Substitutions in an antibody Fv against a UPF0033 protein

The target is a UPF0033 domain-containing protein from Agarivorans: MLCLDLQKHNCPYPLLESKLWLKQAKVGDQIQLLLGDSGSRSDIPKYFRRLGHGVSIEQGARGFCVTITVHPLKD

The starting antibody Fv is: VH: QVQLVQSGAEVKKPGASVKVSCKAFGYTSTNAYIHWVRQAPGQGLEWVGWILFFDGLARYAQKFQGRVTMTRDTSISTAYMELSRLRSDDTAVYYCARDEFEPYGVMDSWGQGTMVTVSS VL: DIQMTQSPSSVSASVGDRVTIACQASQYVDNYLNWYQQRPGKAPQLLIYAASNLYSGVPSRFSGSGSGTDFTLTINSLQPEDFATYYCQQDYGVSITFGGGTKLEIK

Predicted complex (target, then binder):
């Protein structure tokens, strides 16, 4: 599972990177994002949930971690 | 300050289609959703769907699947909602709302509303 | 879809009163809960975002609280301009849903 450490980056960079990854991802693929700025921590989970993907959030020793699981797109 | 201006009121017969426009004025980013929310007379708010202004990807409430199409034209900062096979219970004010997702995406700018009346 | 249940559906109150409006989600929505005010004949206006954050320009007599499934909007020292309908809205699920609304009337 790919893990991107984006803690030192501010919006819009973390969202753009996650969108670029999604363009090439397949159903069932996962990515972990370590996020720093409060905007990215709010907007990235919302963006992927609105698209219908799986989103889990964990605050741990590594920081604020968002795991995204690609689901099939629905019309 | 962003201002949303919608097209004028429409009167339609059952079975027809309506297309409502929503033009943005002021500073605008393509990193925004445009939501459509309707309100029947005397009733609450009902989400119809959103369109991502950047790429045109849209999501619709299940109730409207197959009857609604949302589009946009970035060159004139305008979003559109088309609702087909109209029936009397589609009579409502239709609002557009802008949701710019940086830093916190919220529906903080609303159009004035467009009354759509469906009557025989 | 996540159902949002508001209570009460209406409330009568006097200027200066404290009013509390409840909103309950049918599923966990974390803090992705917003509050709107709608005056008669006008578009809704954002009051509170992320359960408890006051939107820019909104008077401090408005406050929001809660997380998960149970949320509250509180208006302290009610003013004449506060007589309106209030809606909660969740932004957690695939679809956006609103509560049924709470109409606040002058007693």
């Amino acid at each position: 599972m790919l893990c991107l450490d984006l803690q030192k980056h501010n919006c819009p960079y973390p969202l753009l990177e996650s969108k670029l990854w999604l363009k090439q991802a397949k159903v069932g693929d996962q990515i972990q994002l370590l996020l720093g700025d409060s905007g990215s921590r709010s907007d990235i989970p919302k963006y992927f949930r609105r698209l219908g993907h799986g989103v889990s959030i964990e605050q741990g020793a590594r920081g604020f971690c968002v795991t995204i699981t690609v689901h099939p797109l629905k019309d | 300050q962003v201002q949303l201006v919608q097209s004028g009121a429409e009167v339609k017969k059952p079975g027809a289609s309506v297309k409502v426009s929503c033009k943005a004025f002021g500073y605008t980013s393509t990193n925004a959703y445009i939501h459509w929310v309707r309100q029947a007379p005397g009733q609450g708010l009902e989400w119809v769907g959103w369109i991502l202004f950047f790429d045109g990807l849209a999501r619709y409430a299940q109730k409207f699947q197959g009857r609604v199409t949302m589009t946009r034209d970035t060159s004139i900062s305008t979003a559109y909602m088309e609702l087909s096979r109209l029936r009397s219970d589609d009579t409502a004010v239709y609002y557009c709302a802008r949701d710019e997702f940086e830093p916190y995406g919220v529906m903080d700018s609303w159009g004035q509303g467009t009354m759509v009346t469906v009557s025989s | 879809d996540i159902q949002m249940t508001q209570s009460p559906s209406s409330v009568s109150a006097s200027v200066g009163d404290r009013v509390t409006i409840a909103c309950q989600a049918s599923q966990y929505v974390d803090n992705y809960l917003n509050w709107y005010q709608q005056r008669p004949g006008k578009a809704p206006q954002l009051l509170i975002y992320a359960a408890s954050n006051l939107y820019s320009g909104v008077p401090s007599r408005f406050s929001g609280s809660g997380s998960g499934t149970d949320f509250t909007l509180t208006i302290n020292s009610l003013q004449p301009e506060d007589f309106a309908t209030y809606y909660c809205q969740q932004d957690y699920g695939v679809s956006i849903t609103f509560g049924g609304g709470t109409k606040l009337e002058i007693k």

All structures and binding outcomes here are computed predictions, and none comes from an experiment.

Which way does predicted affinity move with valine in place of H:Tyr33, a CDR-H1 residue that rests against the target's Arg50? (H: and L: mark the binder's heavy and light chains, target residues have no prefix, and each chain is numbered sequentially.) Downward, so the starting design remains the parent sequence, the one on which the next design is built. The variant has no dependable pose, but valine is plausibly too short to support the arginine as the ring does.

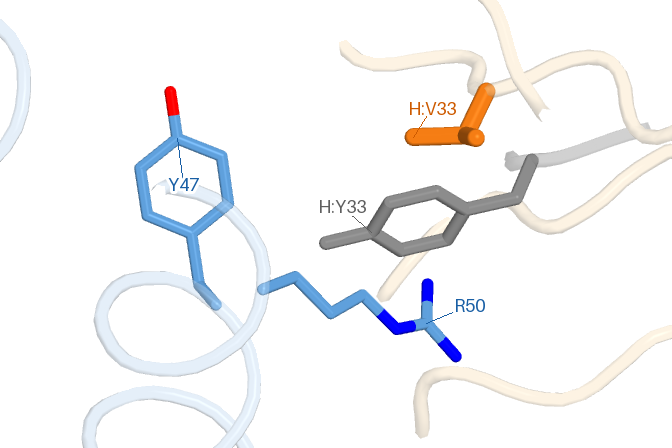
Valine in place of H:Tyr33 near Tyr47 and Arg50, with the old side chain gray, the new one orange and the target's residues blue. These views use one predicted model apiece and draw its polar contacts as dashes; the discussion ignores those that don't recur across predictions.

H:Tyr33 stays, then. In CDR-L3, L:Gly93 makes no lasting contact with the target. Does modelled binding come through intact with arginine in its place? No, it weakens, and the glycine is kept. The complex is too uncertain to show why, though a long, positive side chain may be unwelcome near the target's Arg49.

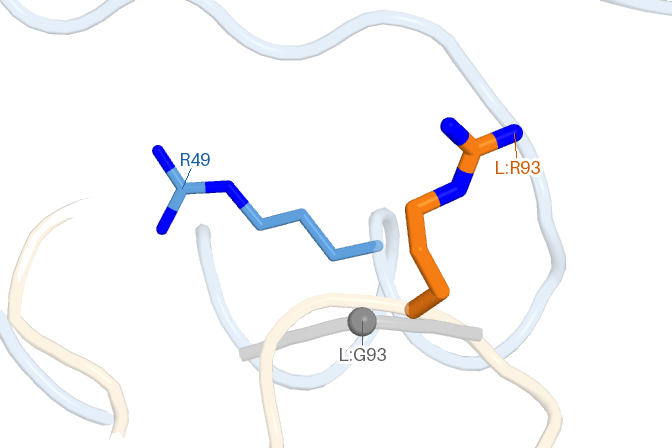
Arginine in place of L:Gly93, shown with the target's Arg49.

Next door, L:Tyr92 lies against Arg49. How does histidine in place of this tyrosine change affinity? It is predicted to lower it, and the parent sequence stands. No reliable placement emerges, so we can only suppose that the smaller, more polar ring covers the arginine less well.

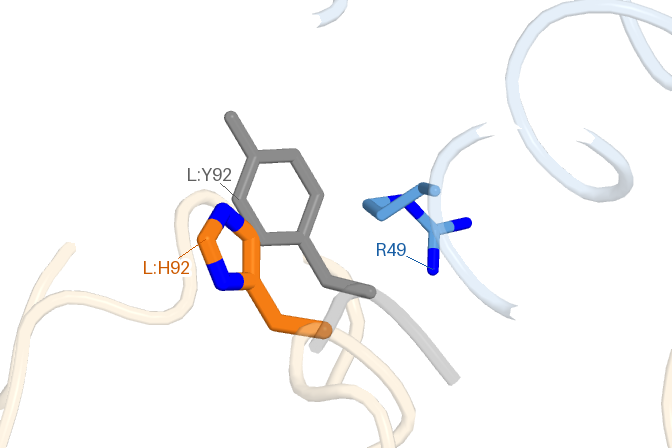
Histidine in place of L:Tyr92, shown with the target's Arg49.

What outcome should we expect from aspartate in place of L:Tyr32, the CDR-L1 residue that hydrogen-bonds to the backbone of Ser42? Impaired binding is predicted, so the tyrosine remains. The new contacts cannot be read with confidence. Aspartate probably lacks the reach for that bond, and as a carboxylate it has no hydrogen to donate.

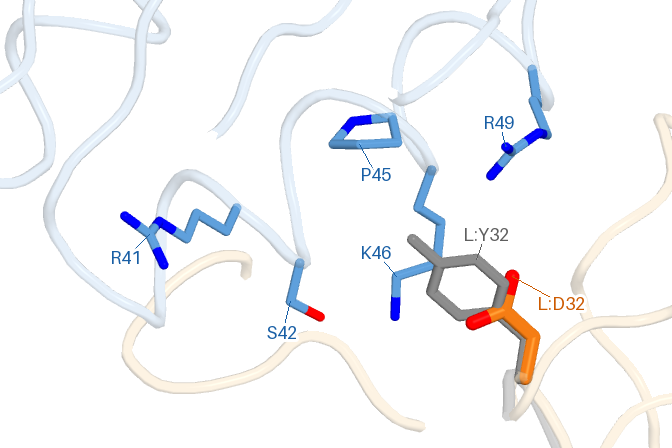
Aspartate in place of L:Tyr32, with the variant laid onto the earlier design's pose beside the target's Ser42, Lys46 and Arg49.

In CDR-H2, H:Leu57 only grazes Leu51. Would a design with glutamate in its place be a stronger or a weaker candidate? Far stronger, by prediction, and it becomes the parent sequence. H:Glu57 forms a salt bridge with Lys19, and it both hydrogen-bonds to Tyr47 and lies against it.

The binder also shifts on the target. H:Leu52 now meets Tyr47, H:Phe54 meets Leu15, and H:Asp55 pairs with Lys19. In exchange, H:Arg59 gives up its hydrogen bond to the Leu51 backbone, H:Tyr104 leaves Ser42, and the H:Gly105 backbone releases Asp43. The likely explanation is that a carboxylate satisfies the lysine and tyrosine as leucine cannot, seating the whole loop against the target's helices.

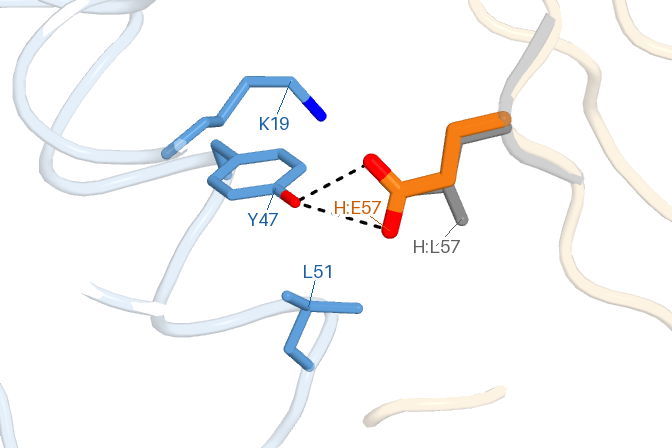
Glutamate in place of H:Leu57, with the old binder laid onto the new pose beside the target's Lys19, Tyr47 and Leu51.

In this pose H:Arg59 leans on Leu51, while H:Asp99 in CDR-H3 forms salt bridges with Lys46 and Arg50. In which direction does affinity shift with phenylalanine in place of H:Arg59 and glutamate in place of H:Asp99? Upward, the prediction says, and both substitutions enter the parent sequence. Each new residue keeps the partners of the old one. Phenylalanine may be a better hydrophobic companion for leucine, and glutamate may reach the positive charges more comfortably, but since they arrive together we cannot credit either alone.

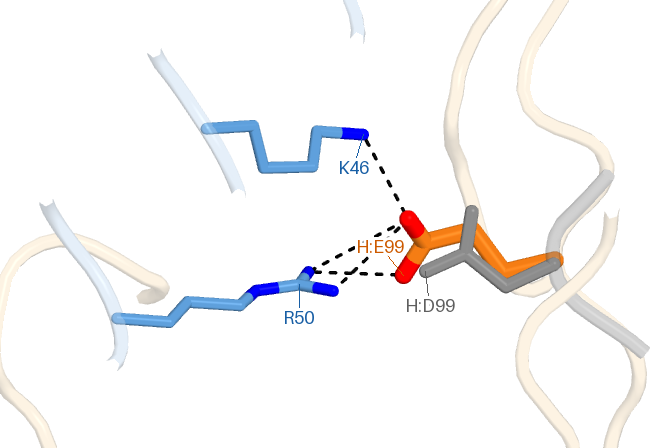
Glutamate in place of H:Asp99, shown with the target's Lys46 and Arg50.

H:Leu52 sits against Tyr47, and H:Glu57 engages both Tyr47 and Lys19. Is predicted binding preserved with valine in place of H:Leu52 and aspartate in place of H:Glu57? No, it weakens greatly, and neither substitution is carried forward. There is no trustworthy pose to inspect. Each substitution keeps the chemical class while shortening the side chain, which suggests that reach matters, although either one or both could be responsible.

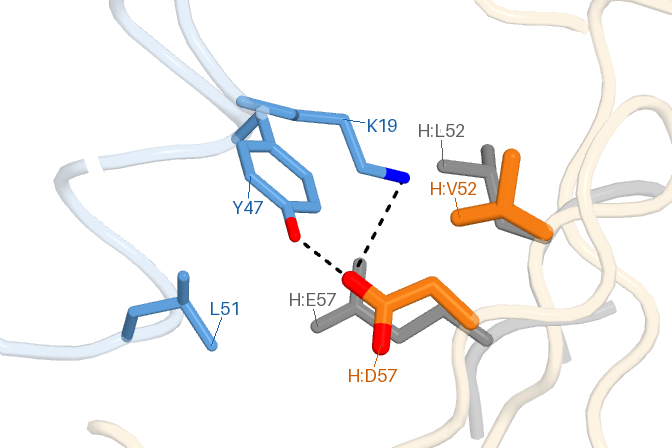
Aspartate in place of H:Glu57 and valine in place of H:Leu52, shown with the target's Lys19, Tyr47 and Leu51.

How does affinity respond to asparagine in place of H:Asp55, which also forms a salt bridge with Lys19? It is expected to fall steeply, so the aspartate stays. The variant cannot be placed on the target with any assurance. Because asparagine is nearly the same size but neutral, the natural inference is that Lys19 needs the charge here, even with H:Glu57 still present.

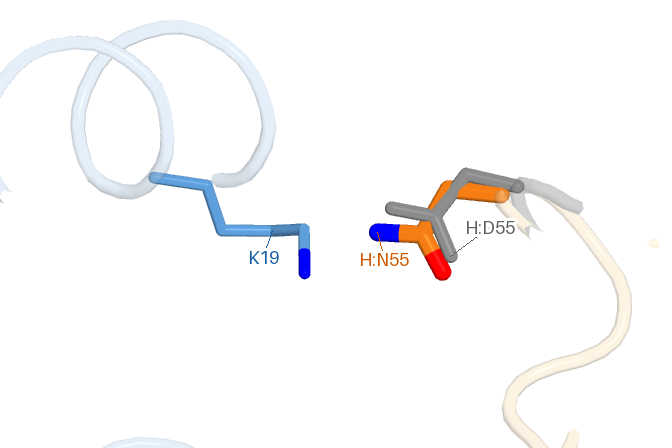
Asparagine in place of H:Asp55, with the variant laid onto the earlier design's pose beside the target's Lys19.

What becomes of binding with glutamine in place of H:Leu52, the residue nestled against Tyr47? It is severely impaired in the prediction, and the parent sequence keeps its leucine. H:Gln52 still touches Tyr47 and adds a hydrogen bond to Lys19, and H:Trp50 reaches Tyr47 too. However, H:Phe54 comes away from Lys19, and L:Val94 from Arg50. An amide must shed water to enter an interface, and the new hydrogen bond may fail to repay that cost at a spot suited to a hydrophobic side chain.

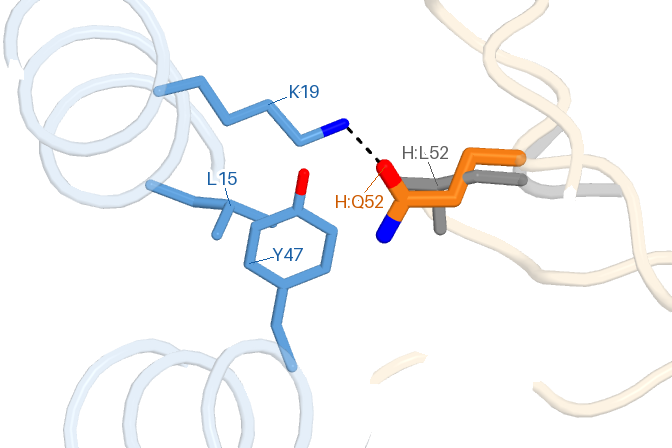
Glutamine in place of H:Leu52, shown with the target's Leu15, Lys19 and Tyr47.

H:Phe101 in CDR-H3 covers Cys11, Leu15 and Asp43, while L:Asp91 has a salt bridge with Arg50 and a backbone hydrogen bond to Arg49. Would proline in place of H:Phe101, together with glutamate in place of L:Asp91, make a stronger or a weaker candidate? Weaker, as modelled, and both are set aside.

L:Glu91 keeps the interactions of the aspartate, whereas H:Pro101 has no consistent contact with the target. Elsewhere H:Asn31 trades its contact with Pro12 for a hydrogen bond to Asp43, H:Glu102 settles against Ser38, and H:Phe54 and H:Phe59 part from Lys19 and Leu51 respectively. The missing ring looks the likelier cause, but this design does not separate the substitutions.

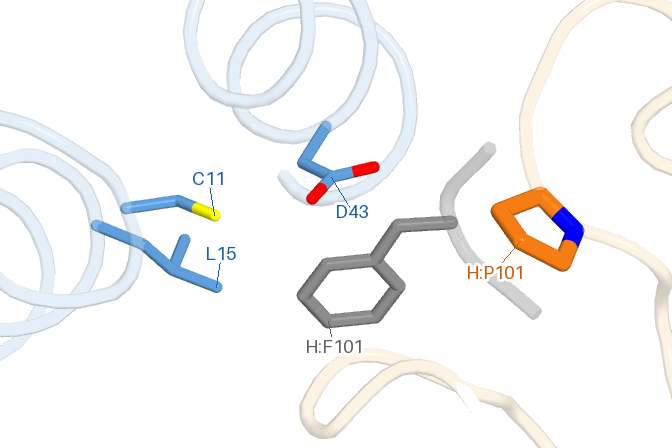
Proline in place of H:Phe101, shown with the target's Cys11, Leu15 and Asp43.

Which way does affinity go with isoleucine in place of H:Glu57, the partner of Lys19 and Tyr47? Sharply downward, according to the prediction, so the glutamate is retained. H:Ile57 finds no stable contact, and the binder shifts. H:Phe101 gains Tyr47, and H:Tyr104 bonds to Ser38 and rests on Ser42, but H:Phe54 loses Leu15 and Lys19, and H:Asn31 loses Pro12. Leucine and isoleucine both fare much worse than glutamate here, supporting the idea that its polar interactions hold CDR-H2 in position.

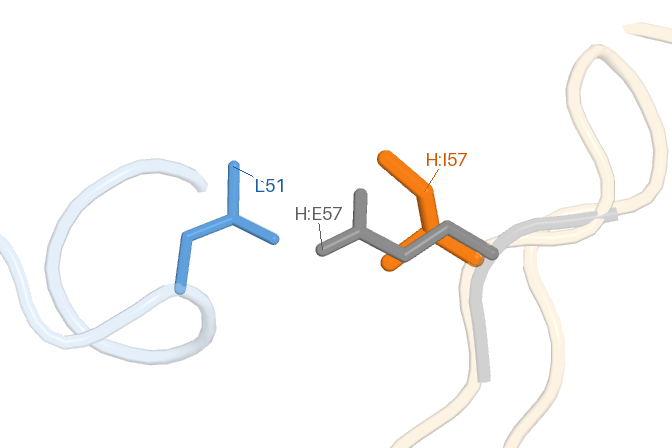
Isoleucine in place of H:Glu57, with the old binder laid onto the new pose beside the target's Leu51.

H:Glu102 hydrogen-bonds to Ser38, touches Gly39 and lies close to Asp37. Does predicted binding hold up with glycine in its place? Yes, and it improves, making this design the parent sequence. The backbone of H:Gly102 hydrogen-bonds to Ser42 and Asp43. Removing the carboxylate probably relieves repulsion from Asp37, and glycine's small size and flexibility may let the main chain approach closely enough to form those bonds.

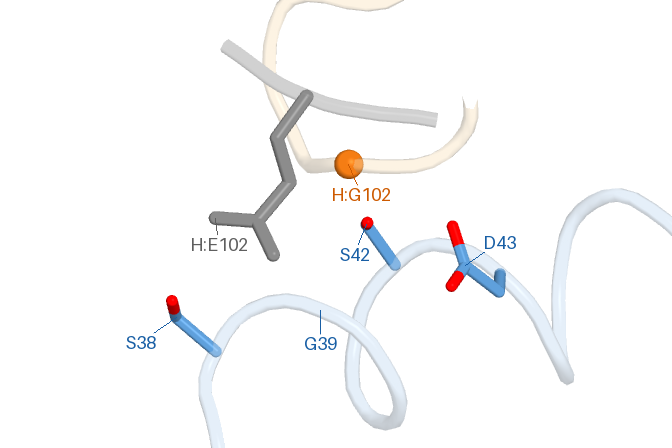
Glycine in place of H:Glu102, shown with the target's Ser38, Gly39, Ser42 and Asp43.

L:Gly93 still has no regular partner on the target. What does tyrosine in its place do to affinity? It lowers the predicted affinity, and the parent sequence is unchanged. The new ring lies on Gly52, H:Asn31 reaches Cys11, L:Tyr92 rests against Arg49, and the main chains of L:Val94 and Arg50 form a hydrogen bond. Meanwhile H:Tyr33 loses Arg50, and H:Trp50 loses both Arg50 and Leu51. Making room for the ring seems to cost more valuable heavy-chain packing. Arginine also fared worse than glycine here, so bulk may be the shared problem.

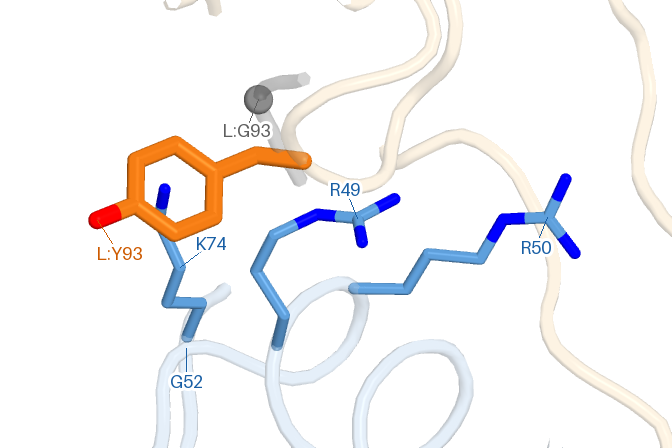
Tyrosine in place of L:Gly93, shown with the target's Arg49, Arg50, Gly52 and Lys74.

How would you characterise binding with valine in place of H:Phe101, whose ring spans Cys11, Leu15 and Asp43? As computed, it is greatly impaired, and the phenylalanine stays. Of those partners, H:Val101 keeps only Asp43. L:Tyr92 gains packing against Arg49, but L:Tyr32 and the L:Asp91 backbone let go of that arginine, and H:Leu52 separates from Tyr47. Being hydrophobic is apparently insufficient without the size to reach Cys11 and Leu15.

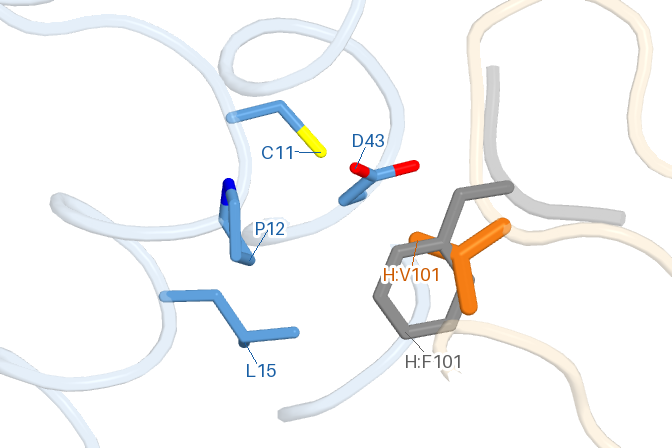
Valine in place of H:Phe101, shown with the target's Cys11, Pro12, Leu15 and Asp43.

Would lysine in place of H:Phe101, at the same patch of Cys11, Leu15 and Asp43, give a stronger or a weaker candidate? A much weaker one is predicted, so the parent sequence stands. H:Lys101 merely brushes Cys11 and Asp43, with no salt bridge to the aspartate. H:Asn31 bonds to Asp43 and leaves Pro12, which H:Phe54 now touches. The H:Gly102 backbone exchanges Ser42 for Lys46, and H:Phe59 loses Leu15's fellow leucine, Leu51. Taken with proline and valine, this suggests that the patch prefers a broad nonpolar ring to a small or charged side chain.

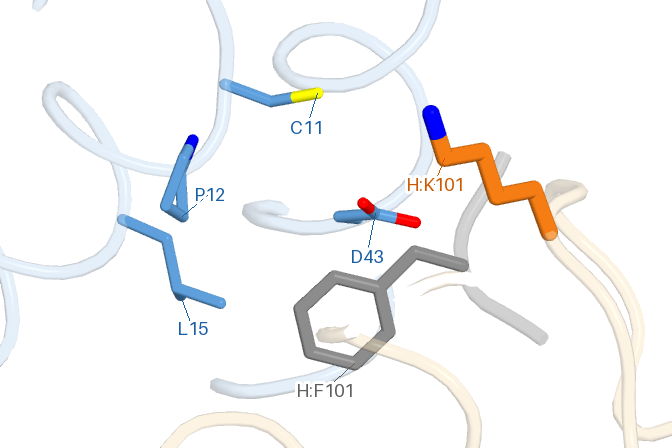
Lysine in place of H:Phe101, shown with the target's Cys11, Pro12, Leu15 and Asp43.

The best design overall has glutamate in place of H:Leu57, phenylalanine in place of H:Arg59, glutamate in place of H:Asp99 and glycine in place of H:Glu102, with the light chain unchanged. It is predicted to bind far better than the starting design, and its interface is modelled with confidence.

Its sequence is: VH: QVQLVQSGAEVKKPGASVKVSCKAFGYTSTNAYIHWVRQAPGQGLEWVGWILFFDGEAFYAQKFQGRVTMTRDTSISTAYMELSRLRSDDTAVYYCAREEFGPYGVMDSWGQGTMVTVSS VL: DIQMTQSPSSVSASVGDRVTIACQASQYVDNYLNWYQQRPGKAPQLLIYAASNLYSGVPSRFSGSGSGTDFTLTINSLQPEDFATYYCQQDYGVSITFGGGTKLEIK

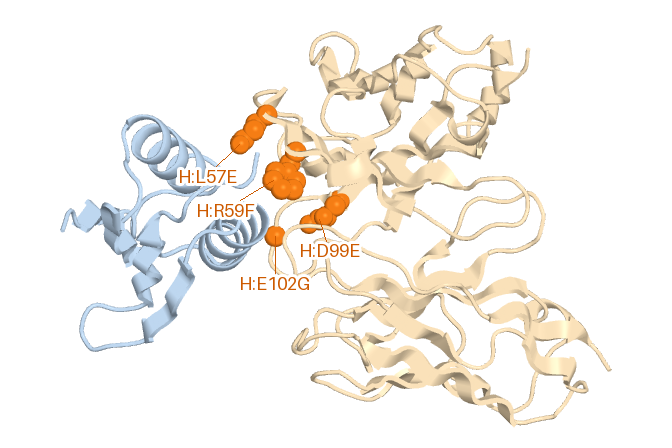
The whole final complex, with the target pale blue, the binder pale orange and the side chains that differ from the start as orange spheres.

What, then, does this target want from a binder? The predictions favor acidic side chains facing its basic residues: H:Asp55 and H:Glu57 at Lys19, H:Glu99 at Lys46 and Arg50, and L:Asp91 at Arg50. Around these they favor nonpolar and aromatic packing, with H:Leu52 on Tyr47, H:Phe101 over Cys11 and Leu15, H:Tyr33 on Arg50, and L:Tyr32 and L:Tyr92 beside Arg49. H:Phe59 on Leu51 is supported only in combination with H:Glu99, while H:Trp50 and H:Phe54 add packing whose worth is untested. Glycine is preferred at H:102, where the backbone bonds to Ser42 and Asp43, and at L:93, where it seems to leave needed room.

The predictions argue against removing either charge that faces Lys19, shortening H:Leu52 and H:Glu57 together, or putting a polar amide at H:52. They also disfavor shrinking the tested aromatic residues, placing lysine at H:101, adding bulk at L:93, and keeping an acidic side chain at H:102 near the target's Asp37.